A review of nanobody mutants against dTDP-4-dehydrorhamnose 3,5-epimerase

A loop glutamate places a negative charge in this site on dTDP-4-dehydrorhamnose 3,5-epimerase, a surface that also includes an arginine, several aromatic rings and stretches of beta strand. Every structure and binding effect described here is a computational prediction, and none has been measured.

Target sequence: MTDKFRKIPTDLDGVTLIEPVVLSDGRGFFFESYNKREFEKIGIYTEYVQDNHSASEKGVIRGLHFQKKHPQEKLVRVVRGSIFDVVVDLRSNSPGFGRSAGVTLSAAGATIHIPAGFAHGFLALEENTHVLYKTSEFYYPEHDAGILWNDPQLKIHWPLEEYGIQKPIVSEKDRQLPRLSEIEPPFTFGGNQP

Starting nanobody: EVQLVESGGGVVQPGGSLRLSCAASGFKFRLNQMYWYRQAAGIERELIASIDIFGDTNYVKSVKGRFTISRDNSENTMYLQMNSLRAEDTGLYYCATNPQRYLLWLNSLHWGQGTLVTVSS

Folding the sequences together gives this model.
Amino acid sequence: MTDKFRKIPTDLDGVTLIEPVVLSDGRGFFFESYNKREFEKIGIYTEYVQDNHSASEKGVIRGLHFQKKHPQEKLVRVVRGSIFDVVVDLRSNSPGFGRSAGVTLSAAGATIHIPAGFAHGFLALEENTHVLYKTSEFYYPEHDAGILWNDPQLKIHWPLEEYGIQKPIVSEKDRQLPRLSEIEPPFTFGGNQP
Amino acid sequence: EVQLVESGGGVVQPGGSLRLSCAASGFKFRLNQMYWYRQAAGIERELIASIDIFGDTNYVKSVKGRFTISRDNSENTMYLQMNSLRAEDTGLYYCATNPQRYLLWLNSLHWGQGTLVTVSS
Repeated sequence: MTDKFRKIPTDLDGVTLIEPVVLSDGRGFFFESYNKREFEKIGIYTEYVQDNHSASEKGVIRGLHFQKKHPQEKLVRVVRGSIFDVVVDLRSNSPGFGRSAGVTLSAAGATIHIPAGFAHGFLALEENTHVLYKTSEFYYPEHDAGILWNDPQLKIHWPLEEYGIQKPIVSEKDRQLPRLSEIEPPFTFGGNQP
Repeated sequence: EVQLVESGGGVVQPGGSLRLSCAASGFKFRLNQMYWYRQAAGIERELIASIDIFGDTNYVKSVKGRFTISRDNSENTMYLQMNSLRAEDTGLYYCATNPQRYLLWLNSLHWGQGTLVTVSS
């Protein structure tokens, strides 16, 4: 097969899913989760400088986070379990500003590619869910920011009841994040989109 | 076309056992997490067990220790072995999966038609 990845567009400009070709047999599976040459073939030229790994219990929500300066483009994939992944367009003047999208990601499944200028978060749908993600910029705690996970303006349907989750587990920090209407838009869409 | 077909339901006495099957087609079964749900009369469907692509299992408290989920990737079939059945286990049992990760707002679980389990007391 000449192509090892398939790029799948989302409802949000610049946010795409990247589906790998997974080889499987009775022993298990193998796939390339990242390949620089192959990602360049689908238009992703980004140099990723940091990998992060989280483990979350079922029902944990993390987000919705962004870095104000040194904004991060992200490649997010699940290595164990599953998540409902949410992104929100924070680029003022974007046709998508304030819009959100949600997708389910699981082990051996698609990676979500999130451009800089988006807030990101997820709900862990299974016990011991492990998320691995690459970022295009280093972490700068003084630029760490976010918007409230359950802000009604965002219209996010978190599939809690569908996965038997009575009440999400959210950090104190994330519960105190502002609503989108309470912040200055942190990014600007440049207006010269091709 | 994605299809999930449950079978193995029936009438059983309390304390008895049943084995449910879910035959799957139209998607890459080996690469998808699989779920069992049940629905008692007048109640929303509830997740009761799951099995991931690594064979790791999770159960709700009410069935843990009594029910065993398993999968046979060569036969594209998931199973639910139900032991020590109780009257409250009566209901329709559905298998489910998310075989397509479309960018819809709703979690797009695909469901079978269900198989009825009746535990007579």

Numbering is sequential along each chain and follows no antibody scheme. The glutamate, target E126, starts out hydrogen bonded to the binder's Q33 and Y35 in CDR1. In CDR2, I53 and F54 rest on target F29 and A107, and D56 forms a salt bridge with target R80. The binder's framework residues Y37 and L47 meet target E162 and Y163, respectively, while N107 in CDR3 hydrogen bonds to target T104 and Y163. This design is the initial reference, and a mutant replaces the reference only by ranking above it.

Introduced into the reference, the CDR3 mutation W105N produces no net change in predicted binding. The tryptophan only grazes target F84 and G102, and the asparagine grazes G102, so the large ring seems to contribute little in this pose. The reference keeps W105.

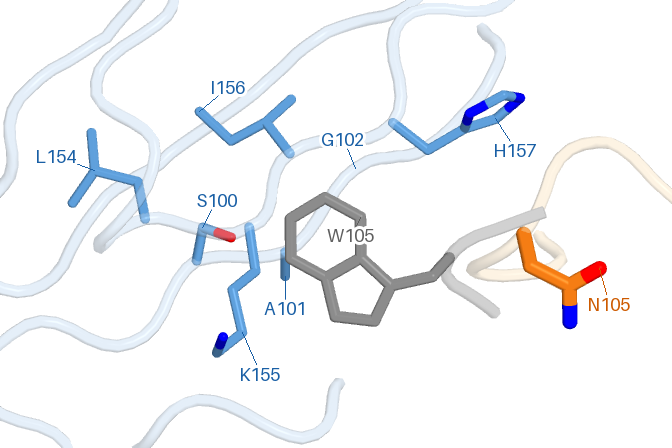
W105N near target S100, A101 and G102, with the old side chain gray, the new one orange and target residues blue. The close-ups each come from a single predicted structure, whose polar contacts are dashed; the text counts only contacts that most of the models share.

Predicted affinity after Y35Q, W105V and N107S is reduced. Q35 loses the tyrosine's hydrogen bond to target E126 and most of its contact with target Y163. S107 gives up the bonds to target T104 and Y163, and neither it nor V105 holds a lasting contact. Shorter side chains at 35 and 107 plausibly fail to reach their partners, though the effects cannot be separated.

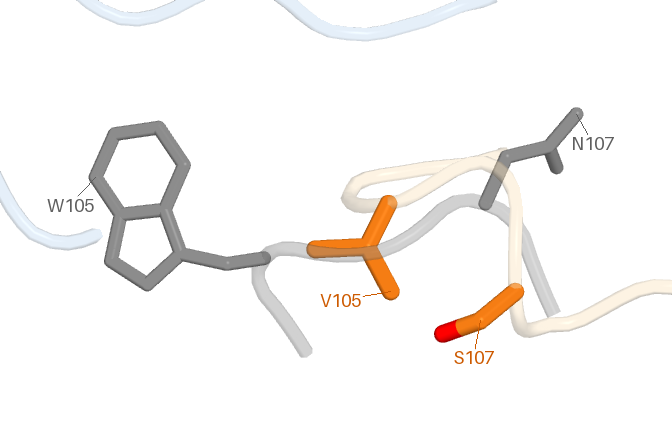
W105V and N107S, with the earlier binder laid onto the mutant's pose.

Per the model, combining Y35F, F54Y and Y102L probably impairs recognition severely. No reliable pose emerges, so only the old contacts can guide an explanation. Y35F removes the hydroxyl suited to bonding with target E126, F54Y adds a hydroxyl to a ring lying against nonpolar target F29 and A107, and Y102L replaces a CDR3 ring that brushes target V103. Any of them could contribute, and none is kept.

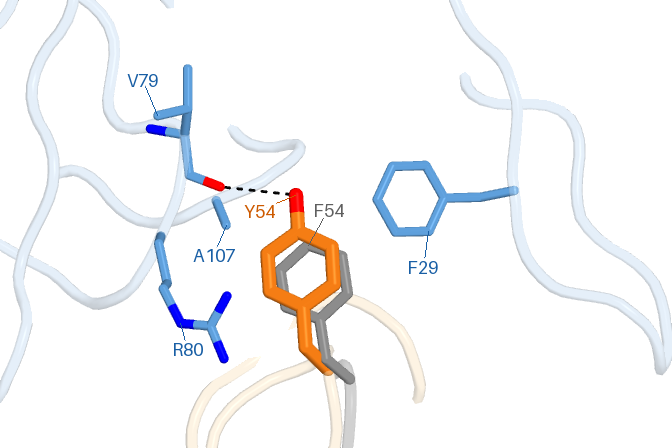
F54Y with target F29, V79, R80 and A107.

For the mutant carrying R30Y, S50H and W105Q, the computed affinity declines. In CDR1, Y30 settles against target S24, which the arginine only skims. In CDR2, H50 turns a marginal contact with target E126 into packing and a hydrogen bond. Q105 loses the tryptophan's faint contacts. These changes look mostly favorable and do not explain the decline. The starting design remains the reference.

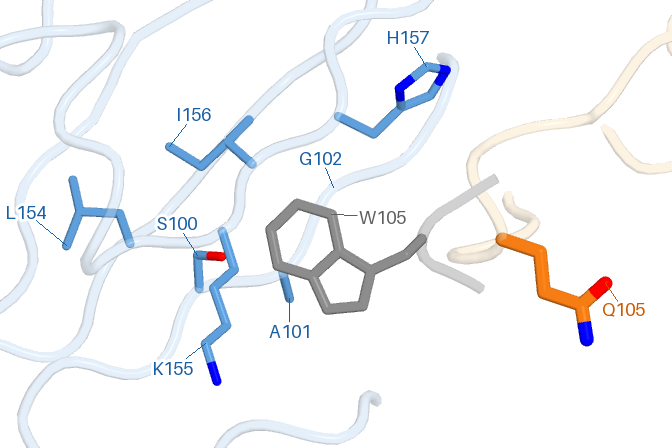
W105Q near target S100, A101 and G102.

Placed in the reference, Q33I produces a predicted gain in binding. This CDR1 position gives up its hydrogen bond to target E126 but still packs against that residue, suggesting that a branched nonpolar side chain serves it better than a polar one. Elsewhere, the binder's Q100 gains a hydrogen bond to target S106, and F54 loses its packing with target A107. The Q33I mutant becomes the reference.

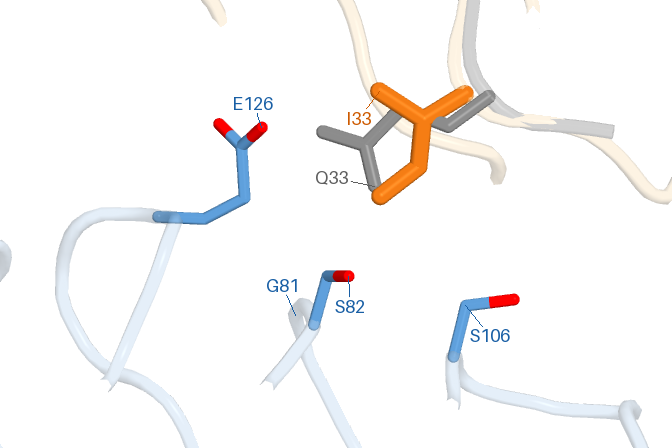
Q33I with target G81, S82, S106 and E126.

Modelled affinity after L31S is reduced. The CDR1 leucine lies against target V22 and F29, a hydrophobic patch that the small, polar serine abandons for glancing contact with target S106 and A107. The binder also loses hydrogen bonds from S50 to target E126 and from Q100 to target S106. New contacts from N98 to target T104 and from L109 to target Y163 apparently do not compensate, and L31 stays.

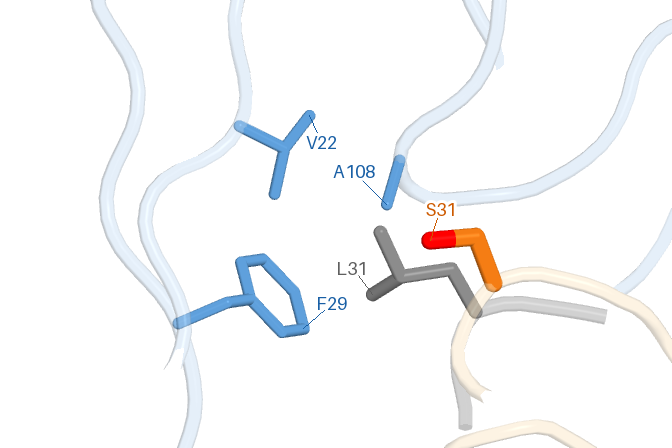
L31S with target V22, F29 and A108.

According to the model, S50K probably impairs recognition. The lysine replaces the serine's hydrogen bond to target E126 with a salt bridge and packing. However, the binder's I33 and Y35 lose their hold on that glutamate, Y35 comes off target Y163, and the binder's D52 ends up near the glutamate's like charge. These costs seem to outweigh the gains, which include a backbone bond from L103 to target T104. The reference keeps S50.

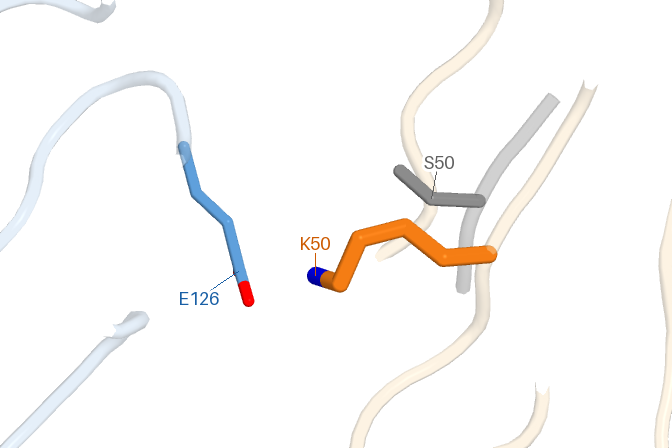
S50K beside target E126.

For the S50R mutant, the predicted affinity declines. Arginine likewise trades the serine's hydrogen bond for packing and a salt bridge with target E126, this time with no other contact change to account for the loss. Pairing with that charge is evidently insufficient by itself, and the mutation is dropped.

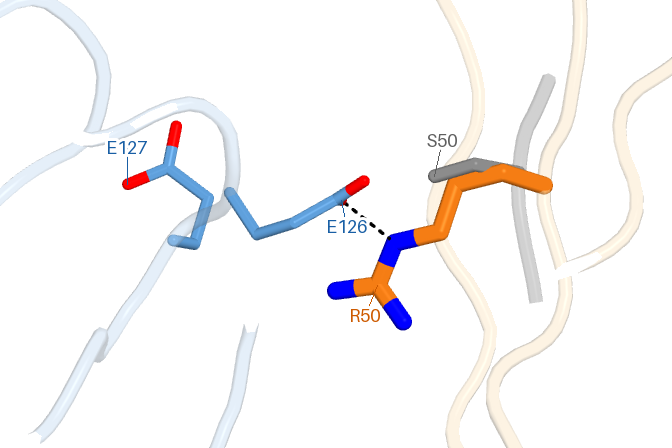
S50R beside target E126 and E127.

Introduced into the reference, D56Q produces a loss in predicted binding. The CDR2 aspartate's salt bridge with target R80 gives way to hydrogen bonds with R80 and the backbone of target E127, while Q100 loses its bond to target S106. A neutral amide appears to be a poor substitute for a negative charge opposite this arginine, so D56 stays.

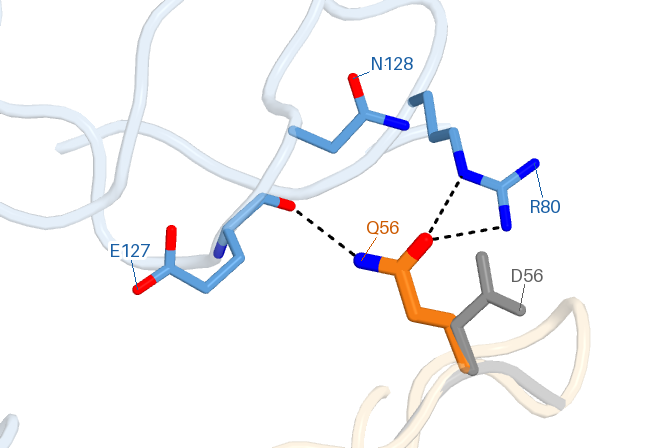
D56Q with target R80, E127 and N128.

Expected affinity after D52E, I53E and F54G is sharply reduced, and the model cannot place the mutant with confidence. In the reference, D52 just reaches target R80, I53 covers target F29 and A107, and F54 lies on target F29 and R80. Putting a charge at one hydrophobic position and removing the ring from the next probably dismantles this part of CDR2's interface. All three mutations are discarded.

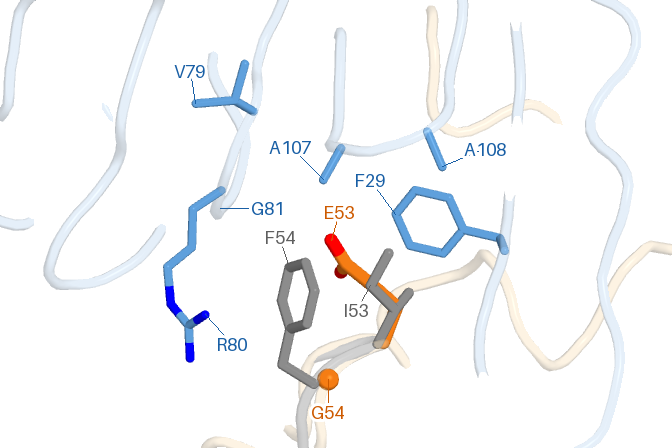
I53E and F54G, laid onto the earlier design's pose, with target F29, R80 and A107.

Per the model, L103K probably enhances recognition. The CDR3 leucine has no stable contact and the lysine only brushes target G102, so direct contact explains little. The benefit may come from a shift in the loop, since the binder's Y102 now packs against target V103 and L109 against target Y163. K103 joins I33 in the reference.

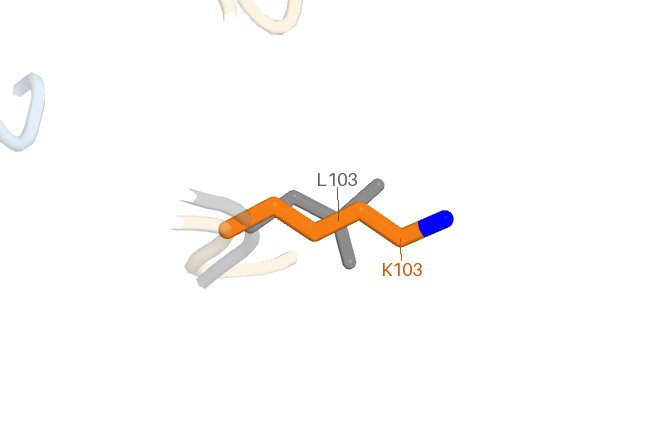
L103K in the binder's CDR3.

For W105N on this reference, the computed affinity holds steady. Here the tryptophan rests on target S100 and A101, and its backbone bonds to that of target G102. Asparagine keeps the A101 contact and the backbone pairing, and adds a hydrogen bond to the G102 backbone. Lost packing and added bonding seem to balance, and the reference is unchanged.

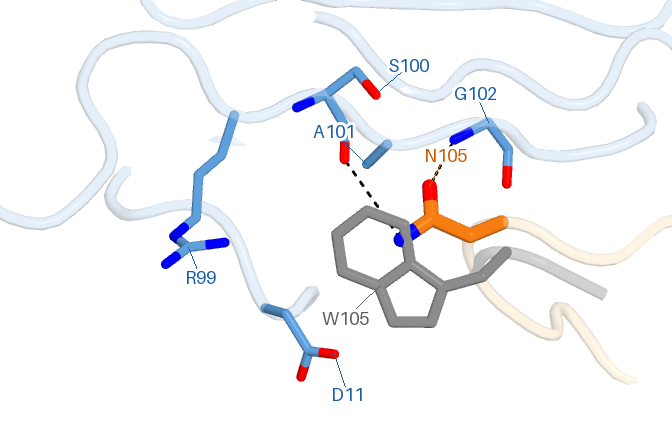
W105N with target D11, S100, A101 and G102.

Made in the reference, F54V produces a large loss in predicted binding and leaves no dependable pose. Valine is still hydrophobic, but it probably lacks the reach and flat face with which phenylalanine covers target F29 and R80. This single mutation suggests that position 54 may also contribute to the losses in the mutants containing F54Y and F54G. F54 is retained.

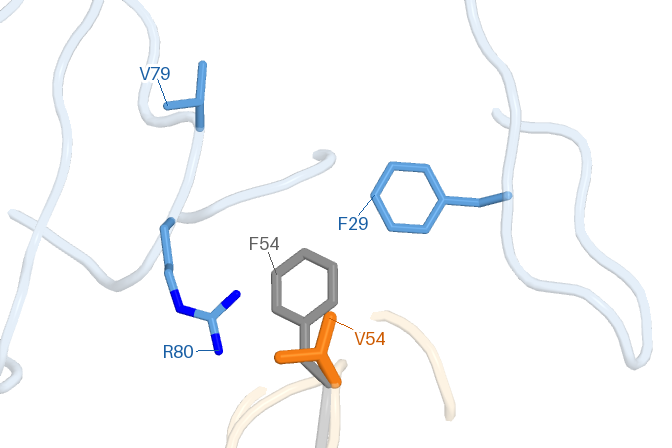
F54V, laid onto the earlier design's pose, with target F29, V79 and R80.

Predicted affinity after S50K, L104D and L109I is improved. K50 exchanges a hydrogen bond for a salt bridge with target E126. In CDR3, D104 gives up the leucine's packing with target T10, D11 and A101, I109 keeps the contact with target Y163, and W105 gains one with target D11. Since S50K alone ranks lower on an earlier reference, its effect may depend on context or be offset by its companions. All three pass into the reference, with none individually credited.

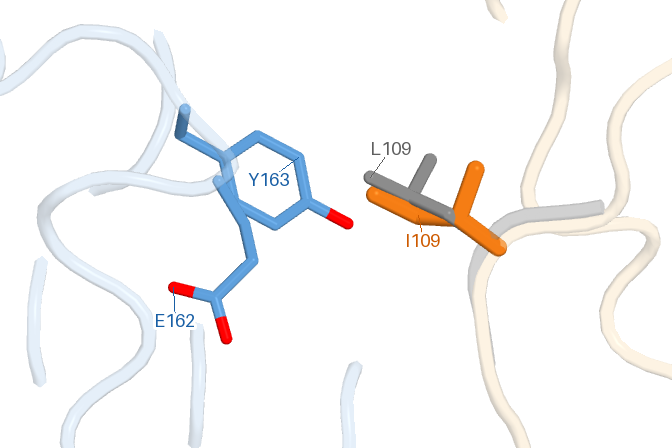
L109I with target E162 and Y163.

The model indicates that N107P probably impairs recognition greatly. The asparagine lies against target T104 and hydrogen bonds to its backbone, whereas proline only packs against target V103. Proline cannot donate a hydrogen bond and restricts the backbone, either of which could disfavor this arrangement of CDR3. The reference keeps N107.

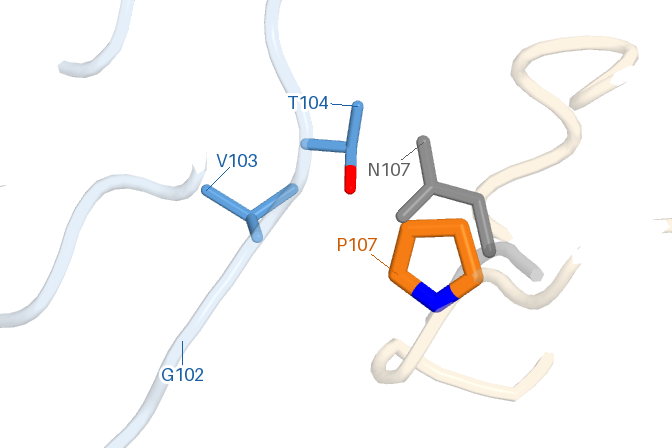
N107P with target G102, V103 and T104.

For the mutant combining D104L, W105N and N107P, the predicted affinity improves. The restored L104 packs against target T10 and V103, where aspartate has no lasting contact. N105 exchanges the tryptophan's packing with target P9, T10, D11 and A101 for hydrogen bonds to the backbone of target G102. P107 leaves target T104 to lie against target E162, and its backbone accepts a hydrogen bond from target Y163.

Elsewhere, the binder's Y102 shifts its bond from the backbone of target T104 to that of A110 and gains packing with target L105, while R30 bonds to the backbone of target G28. The mutations at 104 and 105 probably allow a loop arrangement that accommodates proline. This mutant becomes the reference.

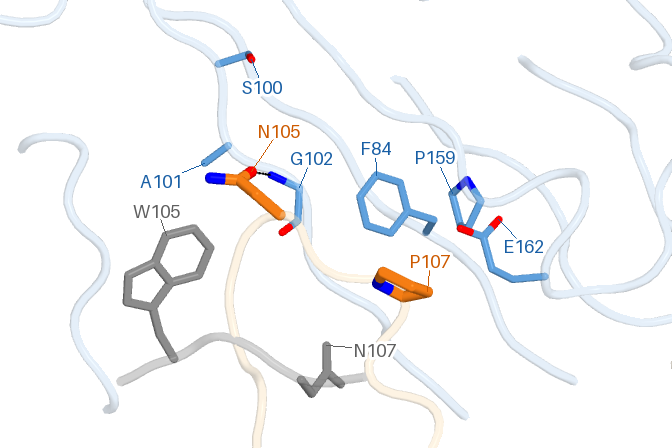
W105N and N107P, with the earlier binder laid onto the mutant's pose, near target F84, G102, P159 and E162.

That design is the best of the series, with predicted binding far better than the start and a confidently modelled interface. It carries Q33I, S50K, L103K, W105N, N107P and L109I.

Final sequence: EVQLVESGGGVVQPGGSLRLSCAASGFKFRLNIMYWYRQAAGIERELIAKIDIFGDTNYVKSVKGRFTISRDNSENTMYLQMNSLRAEDTGLYYCATNPQRYKLNLPSIHWGQGTLVTVSS

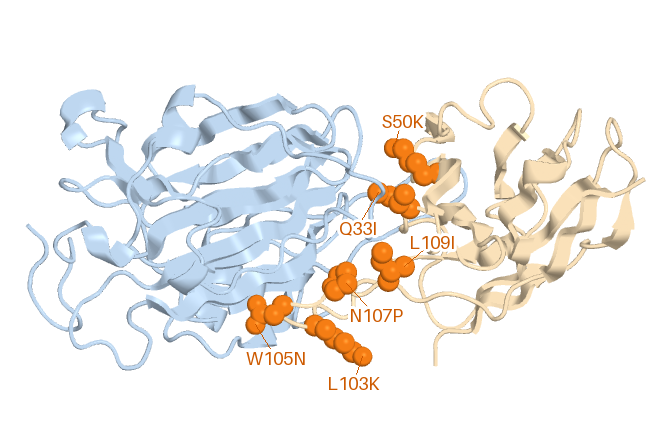
The final complex, with the target pale blue, the binder pale orange and side chains that differ from the start as orange spheres.

The predictions favor a binder that covers target F29 with hydrophobic side chains: leucine at 31, isoleucine at 53 and especially phenylalanine at 54, with an acid at 56 facing target R80. Around target E126 they favor nonpolar packing from 33 and a tyrosine hydrogen bond from 35. Lysine at 50 can pair with target E126 and E127, but is favored only in combination. The binder's Y37, L47, P107 and I109 hold the target loop at E162 and Y163. Along the target's strands, the best design uses a broadly packed tyrosine at 102, leucine at 104 and asparagine at 105 for bonding to the backbone, with lysine at 103 apparently helping indirectly.

The predictions argue against shrinking the binder's side chains at 31 or 54, neutralizing 56, or adding a positive charge at 50 or a proline at 107 in isolation. They suggest judging neighboring CDR3 mutations together, because the same residue can hurt in one version of the loop and fit in another.